# Swaps in a minibinder against a Phocaeicola coprophilus protein

The target was a fibronectin type III domain-containing protein from Phocaeicola coprophilus.

Target sequence: MIDTRYIKWENKAYTVSSNVSLREIRVFGKGYGKKPEKVQVLHVERDSVDACKCRLIWDPVSNADGYVIRYGISPDKLYNSIQVSNDSARLDFRGLNTDQNYYFSIAAYNENGISQYLENLNKH

Starting binder: ELRATASLDDDLILTISYSNGIRMSHRLERVSDDTYRQDGIPFTVTVDRTDGVIQKVRIIEIDDRTGEFDVRDFTRITN

Modelled complex:
Amino acid sequence: MIDTRYIKWENKAYTVSSNVSLREIRVFGKGYGKKPEKVQVLHVERDSVDACKCRLIWDPVSNADGYVIRYGISPDKLYNSIQVSNDSARLDFRGLNTDQNYYFSIAAYNENGISQYLENLNKH
Amino acid sequence: ELRATASLDDDLILTISYSNGIRMSHRLERVSDDTYRQDGIPFTVTVDRTDGVIQKVRIIEIDDRTGEFDVRDFTRITN
Repeated sequence: MIDTRYIKWENKAYTVSSNVSLREIRVFGKGYGKKPEKVQVLHVERDSVDACKCRLIWDPVSNADGYVIRYGISPDKLYNSIQVSNDSARLDFRGLNTDQNYYFSIAAYNENGISQYLENLNKH
Repeated sequence: ELRATASLDDDLILTISYSNGIRMSHRLERVSDDTYRQDGIPFTVTVDRTDGVIQKVRIIEIDDRTGEFDVRDFTRITN
């Protein structure tokens, strides 16, 4: 049941798959075109003065509508995501704990689906 | 500028949409009836319900560098 119009964005964020048809939140479907190519490189820089901050930089892919960055405290606990549009290949944000290492991955998306996320993640 | 979106099930998906079009989502676990947390993020979310309907969402963030609190309240928007 939807509680409010602005709160109800959300039940679908962690359940997205390439075969699920969700019509009410975003155009995600069984597209007959191609999903984007895999993002090849994601650079992560923790700020040297304020370790709660980081900078993310990646190589954009040509058929992406945007990107989803995932992060968390282990490679199998990437419970946070940041969705950005395809108008920038970098992101600065603050929200990390100073004494904690994090793992970051990225995928590109368009209306046909989402690419494979980066694998073999390093801690930062 | 900040908008908060929360959903209510066994886990809470908190989605924050910024005015520049960036959208951040966090998956939080229920730690008590009205309180949600995730290891690895600096904030705790509490909700205020009336008749089972969330009316307010409170985000309590501790700045891990300074130890200072930041409290942000979001009220359900009605048309």

All structures and outcomes here were computed predictions, with no experimental confirmation.

## Candidate 1

In the variant taking glutamine 38 and isoleucine 41 to glutamate, the binder's predicted hold was far weaker. No reliable complex emerged. Binder Gln38 had rested against target Tyr79 and hydrogen-bonded to Asn80, which binder Ile41 also grazed. Two carboxylates may have been too costly to bury beside these neutral residues.

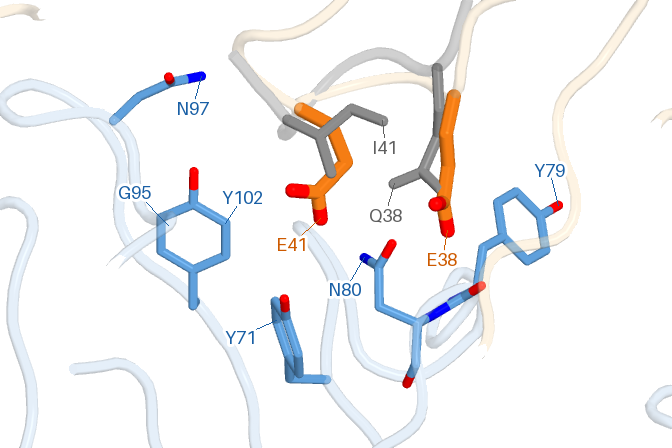
Glutamine 38 and isoleucine 41 to glutamate, overlaid on the earlier pose, with old side chains gray, new ones orange and target residues, including Tyr79 and Asn80, blue. The close-ups each come from a single predicted structure, whose polar contacts are dashed; the text follows the consensus of the predictions, so the two can differ.

## Candidate 2

Upon swapping arginine 23 to aspartate, serine 25 to arginine and proline 42 to tyrosine, the complex was predicted to form far less readily. The binder could not be placed with confidence. Its Arg23 and Ser25 had paired backbones with target Gln83 and Ser81, while its Pro42 lay against target Gly95. Larger side chains at 25 and 42 may have crowded that close fit.

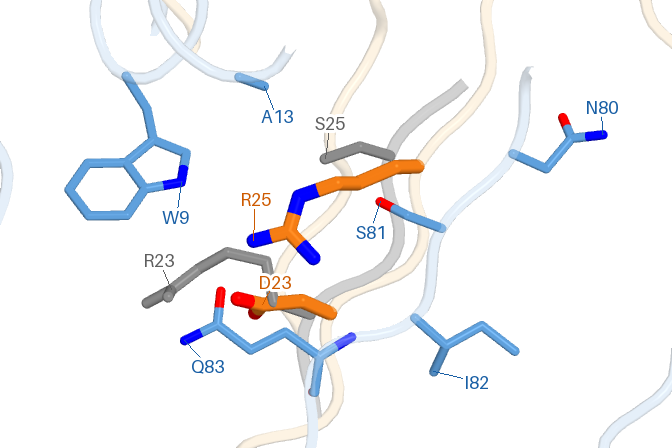
Serine 25 to arginine and arginine 23 to aspartate, overlaid on the earlier pose near target Ser81 and Gln83.

## Candidate 3

The predicted outcome of aspartate 9 to asparagine, methionine 24 to tyrosine and arginine 65 to lysine was no real change in binding, so the parent sequence stayed. Binder Tyr24 still met target Ile82, and position 9 remained outside the interface. Binder Lys65 touched target Asp50 without the former salt bridge, suggesting that bridge was dispensable.

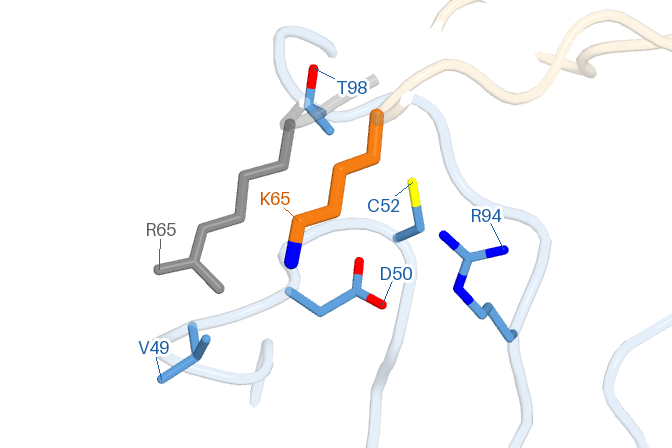
Arginine 65 to lysine near target Asp50 and Arg94.

## Candidate 4

What isoleucine 41 to valine and isoleucine 77 to arginine did was boost predicted binding, and this became the parent sequence. Binder Val41 still grazed target Asn80 and Asn97, while binder Arg77 newly brushed target Lys8 and Trp9. Binder Asp39 gained a backbone hydrogen bond to target Asn97. The smaller valine may have let that loop settle, though neither swap was tested alone.

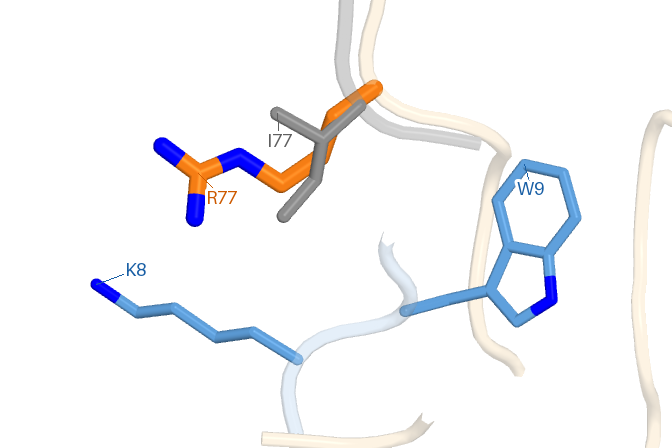
Isoleucine 77 to arginine near target Lys8 and Trp9, with the old binder overlaid on the new pose.

## Candidate 5

Predicted affinity with arginine 65 to asparagine and arginine 72 to tyrosine: a decline from the parent sequence. Binder Asn65 traded packing against target Asp50 for a hydrogen bond. Binder Arg72 had lain against target Thr4 and Arg5 and bonded to the Thr4 backbone, whereas tyrosine only skimmed Arg5 and Ile7 in a shifted pose. Looser packing at either site could explain the decline.

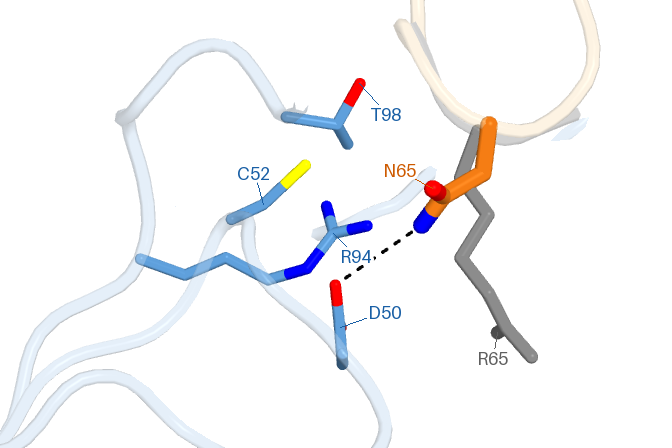
Arginine 65 to asparagine near target Asp50, with the old binder overlaid on the new pose.

## Candidate 6

In the predictions, glutamate 1 to lysine, leucine 2 to phenylalanine and serine 25 to aspartate appeared to compromise binding. Binder Lys1 removed a like-charge encounter with target Glu10. However, binder Phe2 kept only target Trp9, losing leucine's contact with Ile7 and backbone bond to Lys8, which perhaps outweighed that relief. Binder Asp25 stayed paired with target Ser81.

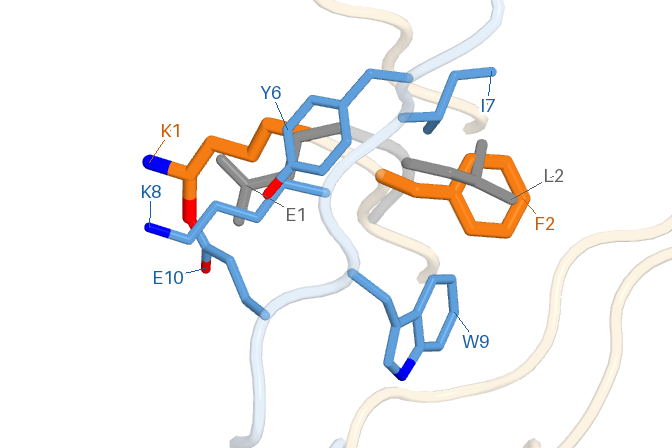
Leucine 2 to phenylalanine and glutamate 1 to lysine along target Tyr6 to Glu10.

## Candidate 7

In the variant with tyrosine 18 to leucine, methionine 24 to phenylalanine and arginine 27 to proline, the modelled hold was far weaker. Proline has no amide hydrogen to donate, which plausibly cost binder position 27 its backbone bond to target Tyr79. Binder Leu18 lost target Ile2 and Thr4, binder Phe24 exchanged target Ile2 for Phe93, and the bond from binder Asp39 to target Asn97 disappeared.

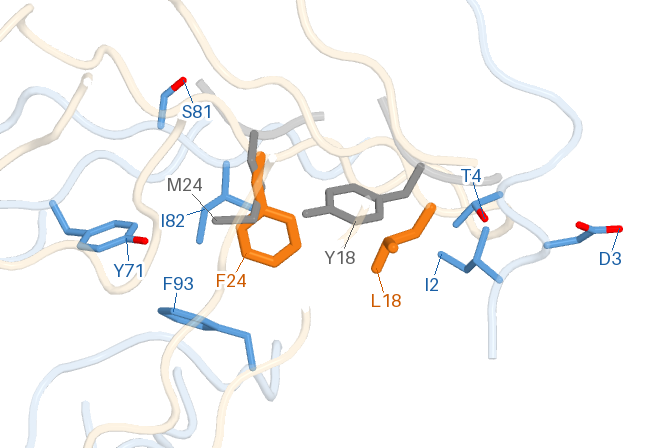
Methionine 24 to phenylalanine and tyrosine 18 to leucine near target Ile2, Thr4, Ile82 and Phe93.

## Candidate 8

Upon swapping arginine 27 to glutamine, glutamine 38 to glutamate and arginine 77 to lysine, the modelled complex formed far less readily. No trustworthy arrangement was found. Binder Arg27 and Gln38 had both leaned on target Tyr79. Glu38 was shared with candidate 1, making an acid there suspect, although it was never isolated.

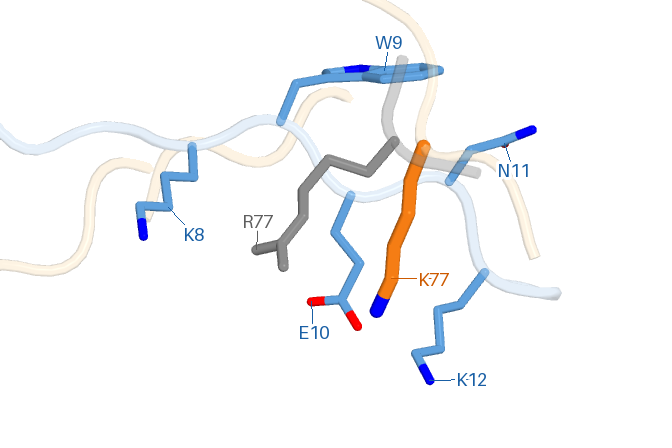
Arginine 77 to lysine, overlaid on the earlier pose near target Lys8 and Trp9.

## Candidate 9

The outcome of glutamate 1 to phenylalanine, proline 42 to glutamate and arginine 72 to tryptophan was a large loss of predicted binding. Binder Phe1 reached target Lys8, but binder Trp72 lost target Thr4 while keeping Arg5. Binder Glu42 left target Gly95 and merely brushed Asn97. A flexible acid probably suited that glycine surface less than a compact proline ring.

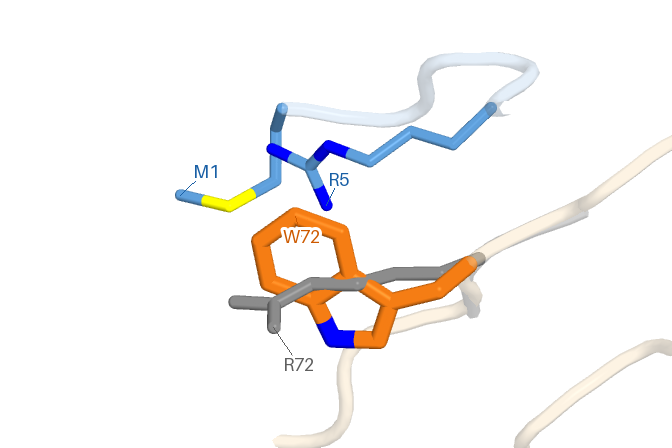
Arginine 72 to tryptophan near target Met1 and Arg5, with the old binder overlaid on the new pose.

## Candidate 10

What isoleucine 13 to asparagine, arginine 72 to tyrosine and arginine 77 to isoleucine did was boost computed binding, and all three entered the parent sequence. In a shifted pose, the binder's restored Ile77 nestled against target Tyr6, Ile7 and Lys8. Binder Tyr72 kept target Arg5 but lost Thr4, and binder Asn13 made no lasting contact. The new nonpolar packing may have paid for the loss. Tyr72 had also accompanied candidate 5's decline, so it could not be credited alone.

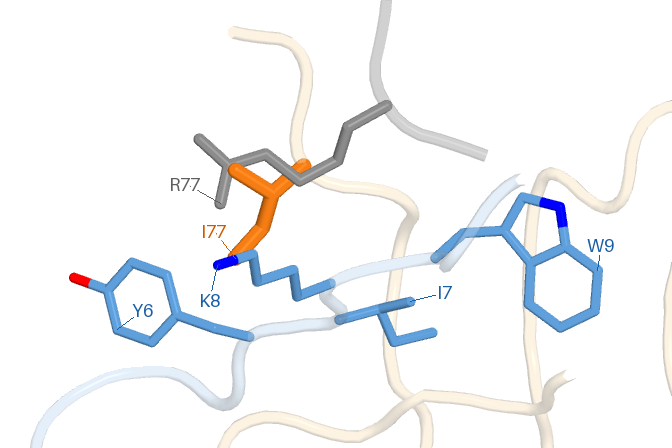
Arginine 77 to isoleucine along target Tyr6 to Trp9.

## Candidate 11

Predicted affinity with phenylalanine 74 to tyrosine and isoleucine 77 to phenylalanine: no real departure from the parent sequence, which was retained. Both binder residues left target Ile7, the tyrosine moving to target Ala13 and the phenylalanine to Lys12. One set of packing partners seemingly replaced another.

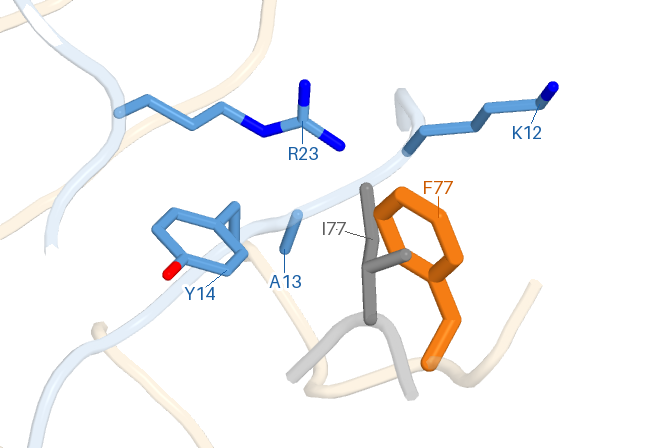
Isoleucine 77 to phenylalanine near target Lys12 and Ala13, with the old binder overlaid on the new pose.

## Candidate 12

As modelled, arginine 27 to tyrosine, aspartate 63 to alanine and isoleucine 77 to valine appeared to compromise binding. Binder Tyr27 stayed paired with target Tyr79, and binder Val77 and Ala6 gained backbone bonds to target Trp9 and Glu10. But binder Ala63 could not form the salt bridge to target Arg94, and neighbouring Asp64 released target Asn97 and Thr98. Those losses may have outweighed the gains.

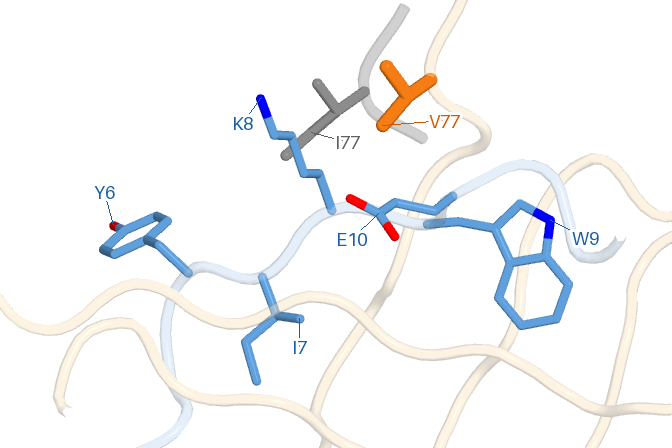
Isoleucine 77 to valine along target Tyr6 to Glu10.

## Candidate 13

In the variant with serine 7 to tryptophan and threonine 75 to isoleucine, the predicted hold was essentially unchanged, and neither swap was kept. Binder Trp7 found target Tyr14, binder Ile75 only skimmed target Tyr6 and Ile7, and binder Asp64 slipped off target Asn97. Extra hydrophobic bulk at these margins brought no evident net benefit.

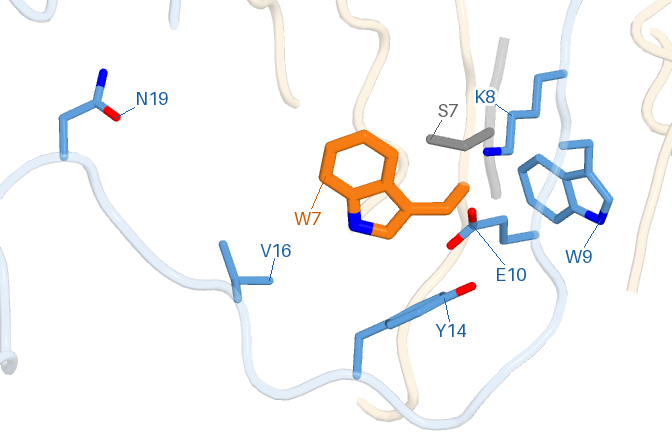
Serine 7 to tryptophan near target Glu10 and Tyr14.

## Candidate 14

Upon swapping serine 7 to glutamate, aspartate 10 to isoleucine and arginine 23 to glutamate, the complex was predicted to form about as readily, and the parent sequence stood. Binder Glu23 lost its side-chain contacts with target Gln83 but kept the backbone bond, probably the more important link. Binder Glu7 sat near the like charge of target Glu24, while binder Ile10 made no stable contact.

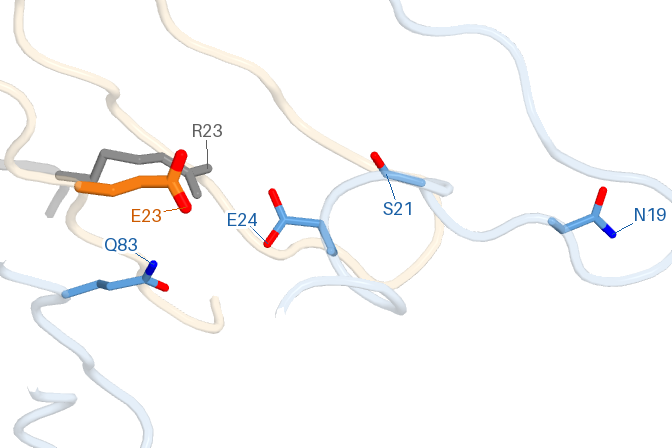
Arginine 23 to glutamate near target Glu24 and Gln83.

## Candidate 15

The outcome of leucine 8 to isoleucine and isoleucine 77 to valine was no real change in computed binding, and both were dropped. Binder Val77 left target Tyr6, Ile7 and Lys8. As the pose moved, binder Leu2 and Tyr18 took up target Ile7 and binder Ile22 reached target Ile2, possibly compensating.

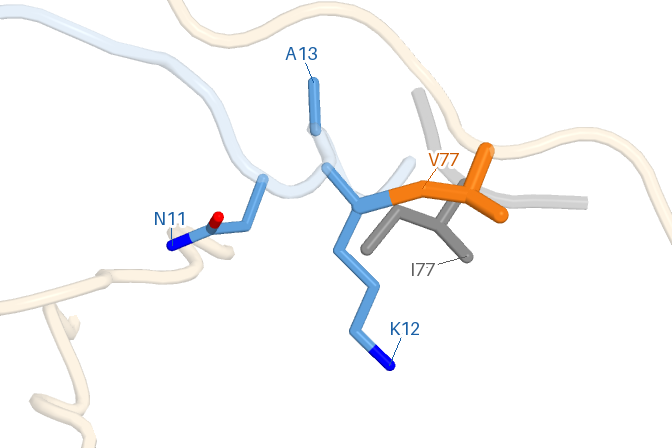
Isoleucine 77 to valine near target Lys12 and Ala13, with the old binder overlaid on the new pose.

## Candidate 16

What alanine 4 to valine, aspartate 64 to arginine and arginine 65 to histidine did was leave predicted binding about as it was, so none was adopted. Binder Val4 kept the backbone bond to target Tyr6. Binder Arg64 lost target Thr98 but hydrogen-bonded to Asn97. Binder His65 gave up both the salt bridge with target Asp50 and a like-charge approach to Arg94, effects that may have cancelled.

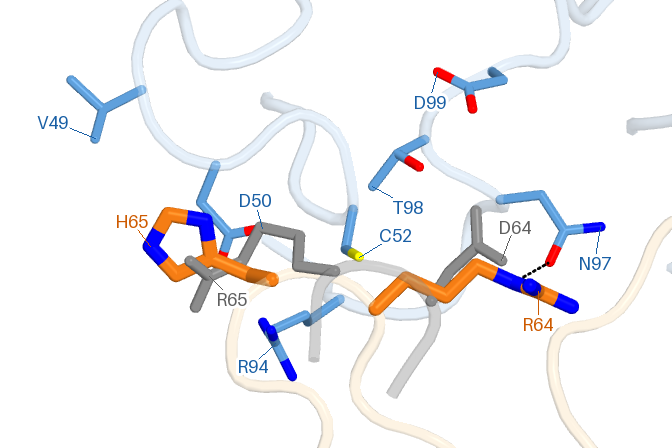
Arginine 65 to histidine and aspartate 64 to arginine near target Asp50, Arg94 and Asn97.

## Candidate 17

Predicted affinity with aspartate 39 to isoleucine, aspartate 64 to glutamate and tyrosine 72 to valine: a steep decline from the parent sequence. Binder Ile39 settled against target Ile73, but binder Gln38 came off target Tyr79, suggesting a displaced loop. Binder Glu64 kept only its bond to the backbone at target Thr98, and binder Val72 moved from target Arg5 to Trp9.

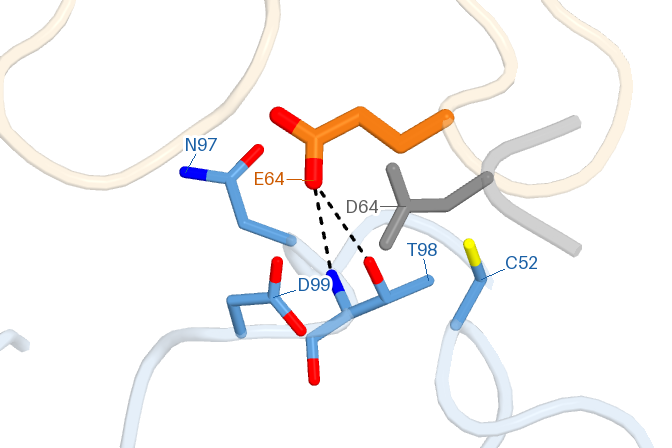
Aspartate 64 to glutamate near target Asn97 and Thr98.

## Candidate 18

In the predictions, arginine 3 to glutamine, glycine 40 to isoleucine and valine 53 to glycine appeared to compromise binding severely. Binder Ile40 added packing against target Gly72, Ile73 and Tyr102, yet binder Gln38 again lost target Tyr79. Neither Gln3 nor Gly53 steadily touched the target. Bulk at 40 may have distorted the loop, or glycine may have destabilised its strand; the contacts could not settle which.

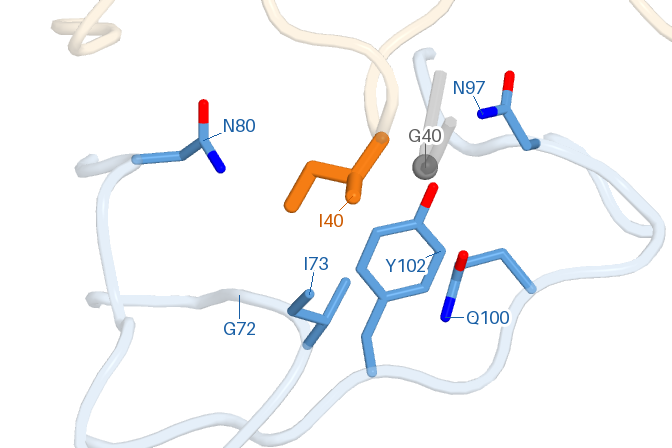
Glycine 40 to isoleucine near target Gly72, Ile73 and Tyr102.

## What the predictions favored

Candidate 10 was the best design, predicted to bind far better than the start. Its net swaps were isoleucine 13 to asparagine, isoleucine 41 to valine and arginine 72 to tyrosine, with position 77 back at isoleucine.

Final binder: ELRATASLDDDLNLTISYSNGIRMSHRLERVSDDTYRQDGVPFTVTVDRTDGVIQKVRIIEIDDRTGEFDVYDFTRITN

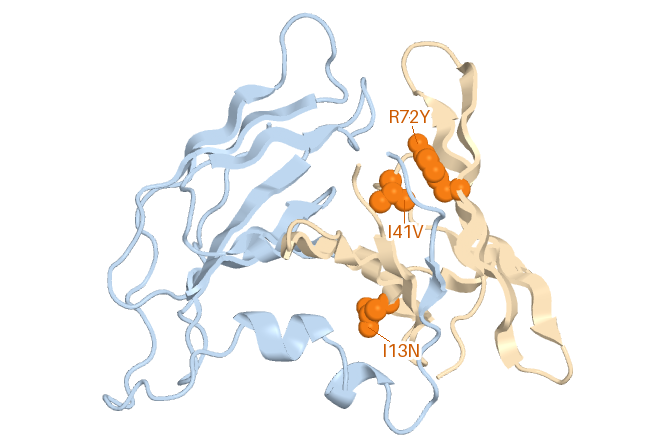
The final complex, with the target pale blue, the binder pale orange and side chains that differ from the start as orange spheres.

Swaps always came in groups, so these preferences were inferred. The predictions favored a binder strand whose positions 23, 25 and 27 paired backbones with target Gln83, Ser81 and Tyr79, with hydrophobic side chains at 22 and 24 covering target Val84 and Ile82. Alongside it they favored binder His26 and neutral Gln38 bonding to target Asn80, and a compact binder loop of Gly40, Val41 and Pro42.

They also favored an acid at binder position 63 facing target Arg94, and aromatic or aliphatic side chains at 72, 74 and 77 along target Arg5 to Lys8. Binder positions 7, 23, 64 and 65 tolerated some variety. The changes to avoid were glutamate at 38, proline at 27, charge at 25, and replacement of Pro42 or added hydrophobic bulk at 39 and 40, even where new contacts appeared.